Engineer: The target is a Vibrio recombinase family protein, or possibly one domain of it: MRYGYIVQDSDMGMQLRALDNAGYDQVFQGELSDVVSLLKSDDVLVVWRIDKLAATISGLEKALNDIHQAGASVELVFEKVNSSLGNESMLSQLIGIMKQVEKS

The starting design is an 87-residue minibinder: SETPEERKRRMLEEFPKEADGGAGQLIIDAKKKGKATKKLIRRLRRLAEKYKKKARENPDDLMEIIFEIIRYFLRAVAENDEELAAQ

Computed backbone of the complex, before any changes:
Amino acid sequence: MRYGYIVQDSDMGMQLRALDNAGYDQVFQGELSDVVSLLKSDDVLVVWRIDKLAATISGLEKALNDIHQAGASVELVFEKVNSSLGNESMLSQLIGIMKQVEKS
Amino acid sequence: SETPEERKRRMLEEFPKEADGGAGQLIIDAKKKGKATKKLIRRLRRLAEKYKKKARENPDDLMEIIFEIIRYFLRAVAENDEELAAQ
């Protein structure tokens, strides 16, 4: 199942356009944790841009871990990347590097 | 004087120019190995530290720049992945 996730902010138009182009079965607005709780194995969370998953790098790391723990993945429309499909290690290492920059 | 939004726009406009110099190839090399390489880590750290200094007075700018770095590298991988991954 493909769940679209949007955040109510100044980018609503871009988020909605991206989801419409990528395609989704349902759209959710609000707390990411609520939609993640619905995810099952092989589900896809469709999001416009990676920064809509979290406001901090630690939050992004947690979000991705929770989604992957459910067996699901994130389709990042703007970045043109899926969070799985062989990208797991690269994403984890990139996030790790950025966490070090955030903290230092 | 420059507003916070004008400074952010200027920093984001300058970022692609400063990220040039083969960063795309380093990302593709890392993806082929399934992990970050020493060269990629060094490049990302250097770039992020440079922008951290520019954003020191405005913490919200730092987070925006960090996400821009992430977005830039992910897009570079996606846009060049198929052609450069072919041997």

How does it sit?

Analyst: The structures and outcomes here all come from computation, not from measurement. The binder docks through helices 2 and 3. Its Leu44, Ile66, Phe67, Ile70 and Leu74 cover a hydrophobic target surface that includes Ile50, Ile57, Leu94 and Met98, while its Arg71 forms a salt bridge with target Asp51.

Engineer: That is our reference. The first mutant swaps binder Lys35 to Gln and Leu74 to Ile. Lys35, in a loop, grazes target Ser89 and Gln93; Leu74, on helix 3, meets target Glu79, Leu91 and Leu94. Is predicted binding weaker or stronger?

Analyst: Weaker. Gln35 has no lasting contact, while Ile74 keeps the same partners and adds target Val81. Isoleucine's branching may suit the helix less, but either swap could be responsible.

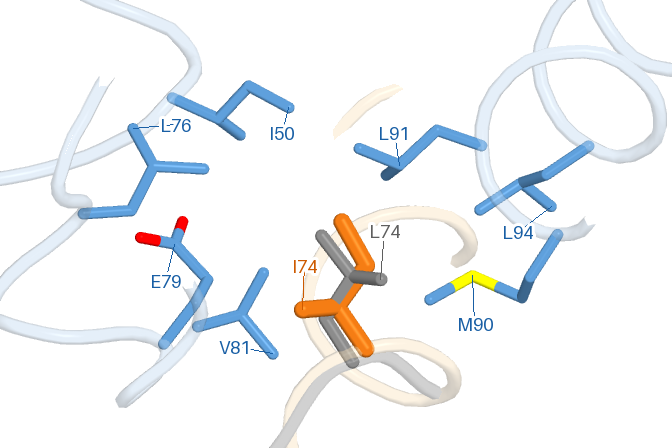
Leu74 to Ile near target Glu79, Val81, Leu91 and Leu94, with the old side chain gray, the new one orange and target residues blue. The close-ups each come from a single predicted structure, whose polar contacts are dashed; the text follows the consensus of the predictions, so the two can differ.

Engineer: Take Lys52 to Tyr with Ala78 to Gln. Lys52, on helix 2, hydrogen-bonds to target Val101 and Ser104; Ala78, on helix 3, touches target Lys80. Is this predicted to outperform the reference?

Analyst: No, it underperforms. Its placement on the target is uncertain, so contacts cannot explain why.

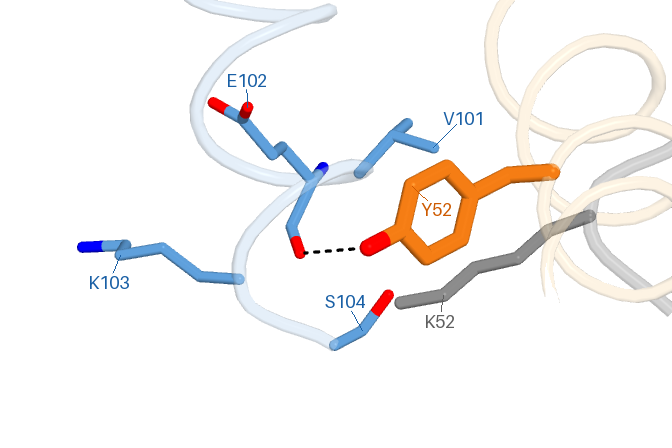
Lys52 to Tyr, with target Val101 through Ser104.

Engineer: What about Glu18 to Gln with Ile69 to Phe? Glu18, on helix 1, has no stable contact; Ile69, on helix 3, rests against target Met98. Might we expect poorer binding?

Analyst: No, it is expected to bind far better, and becomes the reference. Phe69 stays on target Met98, and Gln18 reaches target Gln100 and Val101. The binder shifts, engaging helix 1 as helix 2 loses contacts. Removing a charge and enlarging a hydrophobic side chain may together favor this pose.

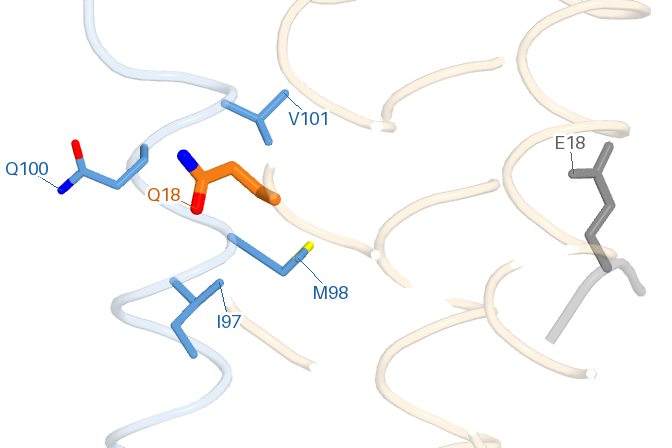
Glu18 to Gln near target Gln100 and Val101, with the old binder overlaid on the new pose.

Engineer: Asp29 to Asn changes a helix 1 residue with no lasting target contact. Weaker or stronger in the prediction?

Analyst: Stronger, so the reference takes this swap too. Asn29 hydrogen-bonds to target Gln93, and binder Gln25 settles against target Gln93 and Ile97, which binder Leu26 leaves. A neutral amide probably suits this polar edge better than an acid.

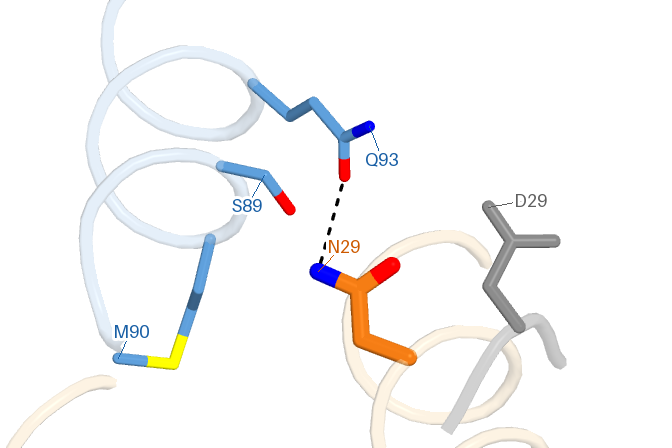
Asp29 to Asn near target Ser89, Met90 and Gln93, with the old binder overlaid on the new pose.

Engineer: Asn29 to Arg replaces that partner of target Gln93. Does its modelled binding beat the reference?

Analyst: No, it falls short. Arginine also bonds to target Gln93, but binder Gln25 loses its packing and binder Lys33 loses a bond to the target Gly86 backbone. The extra length or charge may disturb these neighbors.

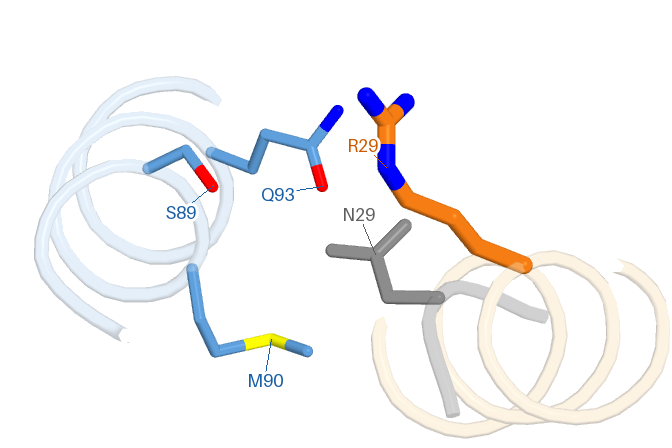
Asn29 to Arg, with target Ser89, Met90 and Gln93.

Engineer: Consider Gln18 to Glu. The glutamine now lies against target Ile97, Gln100 and Val101, hydrogen-bonding to Gln100. Is poorer binding expected?

Analyst: Yes, far poorer. Glu18 holds no steady contact, and binder Arg10 and Glu14 lose theirs. The two side chains have similar shapes, so the likely cost is burying a charge against hydrophobic residues.

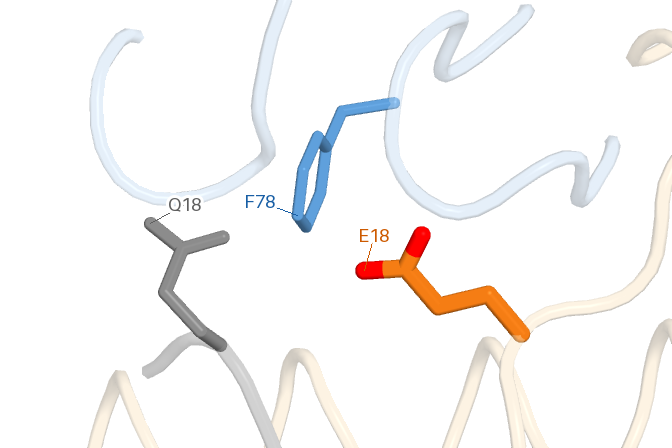
Gln18 to Glu, with target Phe78 and the old binder overlaid on the new pose.

Engineer: Now Gln18 to Met, at that same spot, with Phe67 to Ala. Phe67, on helix 3, covers target Asp51, Ala55, Thr56, Ile57 and Leu60. Is computed binding weaker or stronger?

Analyst: Much weaker. Met18 keeps only target Ile97, and Ala67 has no stable contact. Losing the amide and losing the ring could both contribute.

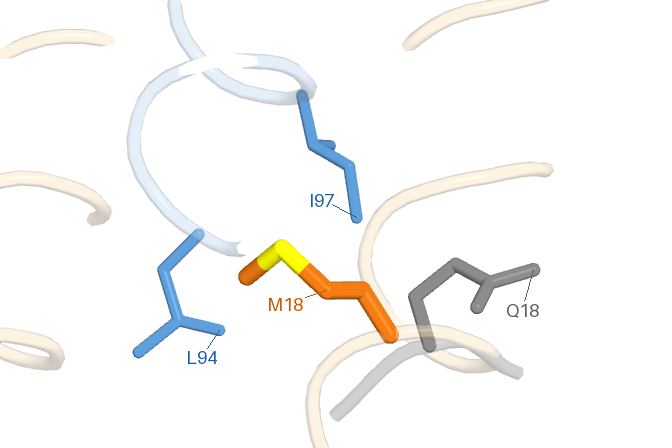
Gln18 to Met near target Leu94 and Ile97, with the old binder overlaid on the new pose.

Engineer: On helix 1, take Arg10 to Trp and Ala19 to Tyr. Arg10 touches target Ser104, and Ala19 brushes target Met98. Is this predicted to outdo the reference?

Analyst: No, it does far worse. Trp10 meets target Lys103 and Tyr19 skims target Val101, which binder Met11 and Glu14 leave. The added bulk may keep helix 1 from seating.

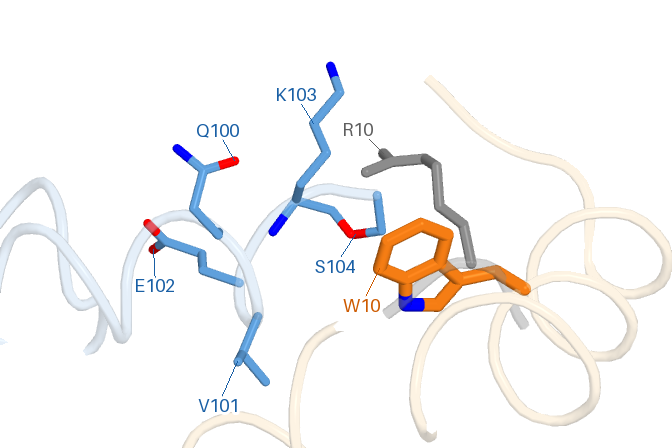
Arg10 to Trp, with target Gln100 through Ser104.

Engineer: Next come Phe15 to His and Phe69 to Ile. Both phenylalanines press on target Met98, and Phe15, on helix 1, also meets target Val101. Should we expect worse binding?

Analyst: Yes, worse is expected. His15 disengages, Ile69 keeps target Met98, and the pose shifts, loosening the start of helix 1. The phenylalanines may brace that helix, though this mutant cannot separate their roles.

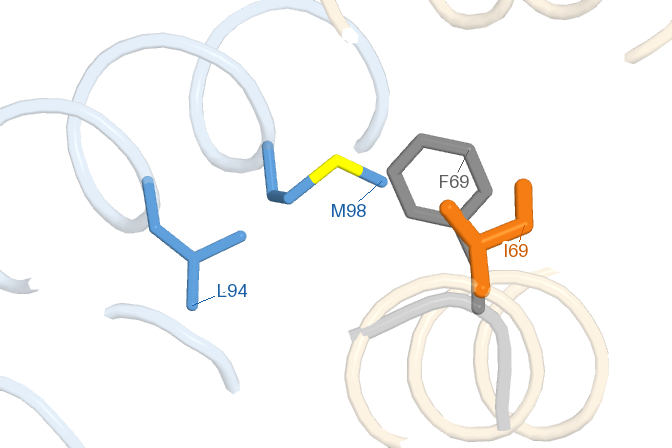
Phe69 to Ile, with target Leu94 and Met98.

Engineer: Ala78 to Ser changes the small residue against target Lys80. Weaker or stronger, as modelled?

Analyst: Weaker, although Ser78 adds hydrogen bonds to the backbone of target Glu79 and Lys80. Binder Gln25 and Lys33 lose contacts elsewhere, but the local contacts don't explain the drop.

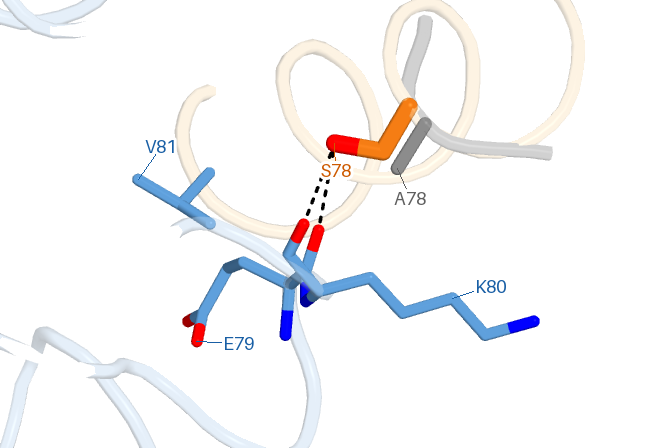
Ala78 to Ser, with target Glu79, Lys80 and Val81.

Engineer: Glu14 to Asn alters a helix 1 residue resting on target Val101. Does predicted binding surpass the reference?

Analyst: No, they perform alike, and the reference keeps Glu14. Asn14 bonds to the backbone of target Val101 and Lys103, but binder Arg7, Phe15 and Met63 lose contacts, perhaps cancelling the gain.

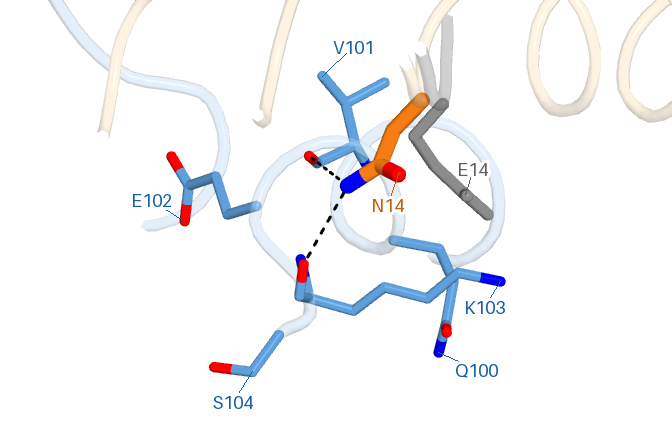
Glu14 to Asn, with target Gln100 through Ser104.

Engineer: What about Glu14 to Lys there, with Met63 to Phe? Met63, on helix 3, touches target Glu102. Might binding be predicted to suffer?

Analyst: Yes, greatly. Lys14 only grazes target Ser104, Phe63 keeps target Glu102, and the binder shifts. Repulsion from target Lys103 or crowding by the ring might be the cause.

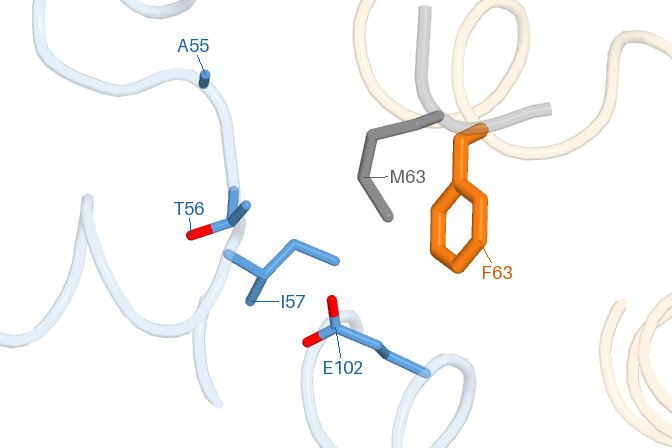
Met63 to Phe, with target Ala55, Thr56, Ile57 and Glu102.

Engineer: Phe69 to Leu alone replaces a ring against target Met98. Is the prediction weaker or stronger binding?

Analyst: Weaker. Leucine still touches that methionine, but the pose moves and binder Arg7, Arg10 and Met11 lose contacts. This suggests the ring supports the pose that engages helix 1.

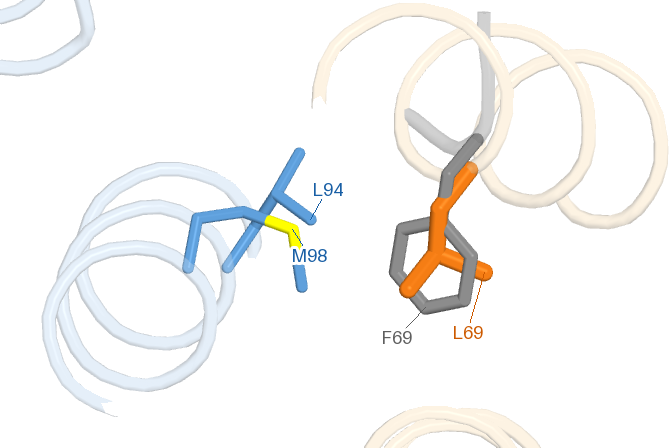
Phe69 to Leu, with target Leu94 and Met98.

Engineer: Take Arg10 to Gln with Arg75 to Met. Arg10 meets target Ser104. Arg75, on helix 3, lies against target Phe78 and Glu79 and bonds to the Phe78 backbone. Does computed binding beat the reference?

Analyst: No, it underperforms. Gln10 has no lasting contact, and Met75 keeps only its packing against target Phe78. Either arginine's reach may be missed.

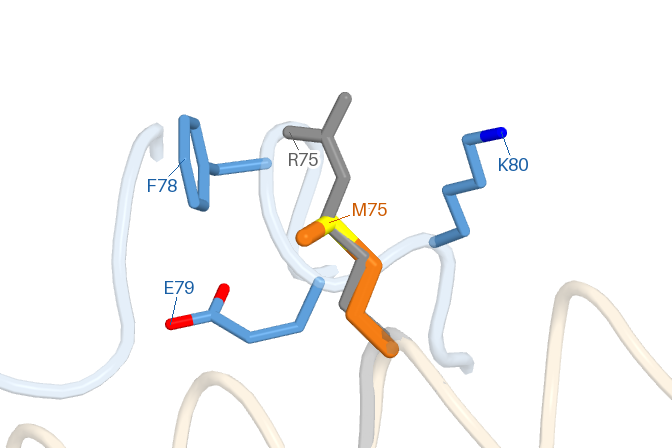
Arg75 to Met, with target Phe78, Glu79 and Lys80.

Engineer: Arg75 also sits near the like charge of target Lys80. Would Arg75 to Glu be expected to bind more poorly?

Analyst: Yes, poorer binding is expected. Glu75 scarcely reaches target Phe78 and Glu79. Arginine's packing and backbone bond seem to outweigh the repulsion, and target Glu79 may repel the new acid.

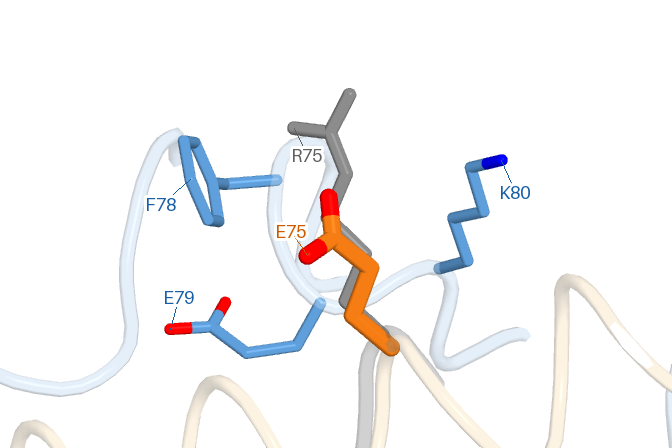
Arg75 to Glu, with target Phe78, Glu79 and Lys80.

Engineer: Consider Gln18 to Glu with Glu49 to Lys. Gln18 contacts target Ile97, Gln100 and Val101; Glu49, on helix 2, has no steady partner on the target. Weaker or stronger, by prediction?

Analyst: Far weaker. Glu18 retains only target Val101, and Lys49 stays off the interface. Since Gln18 to Glu alone also does far worse, it probably accounts for the loss.

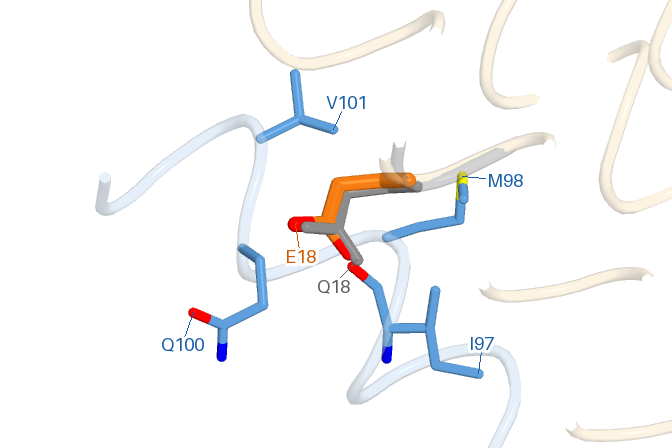
Gln18 to Glu, with target Ile97, Met98, Gln100 and Val101.

Engineer: Which design is best overall?

Analyst: The one carrying Glu18 to Gln, Asp29 to Asn and Ile69 to Phe. It has a confidently modelled interface and is predicted to bind far better than the start: SETPEERKRRMLEEFPKQADGGAGQLIINAKKKGKATKKLIRRLRRLAEKYKKKARENPDDLMEIIFEFIRYFLRAVAENDEELAAQ

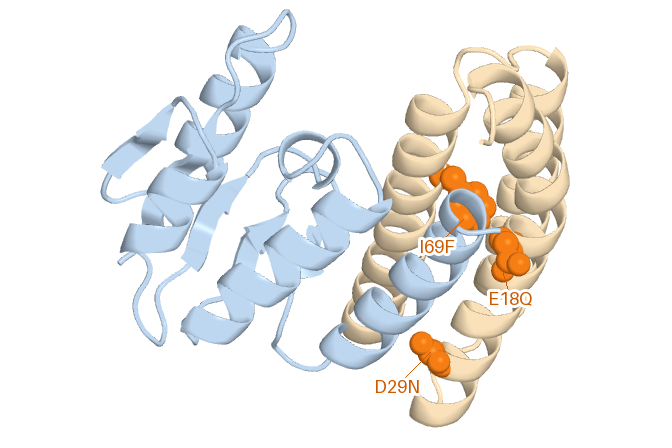
The final complex, with the target pale blue, the binder pale orange and side chains that differ from the start as orange spheres.

Engineer: What does this target want from a binder?

Analyst: The predictions favor helices 1 and 3 meeting over target Leu94, Met98 and Val101. Single swaps support neutral amides at binder positions 18 and 29, facing target Gln100 and Gln93 respectively. They also support an aromatic ring at 69, arginine at 75 and alanine at 78. Binder Phe15 and Phe67 look important, but change only alongside other swaps. Judging from contacts alone, binder Ile66, Ile70 and Leu74 complete the hydrophobic center, flanked by salt bridges from Arg71 to target Asp51 and from binder Glu79 and Glu82 to target Lys80.

The predictions disfavor an acid at binder position 18 or 75, either charge at 29, a smaller side chain at 69, and possibly bulky rings at 10 or 19. An added hydrogen bond is no sure gain when contacts elsewhere give way.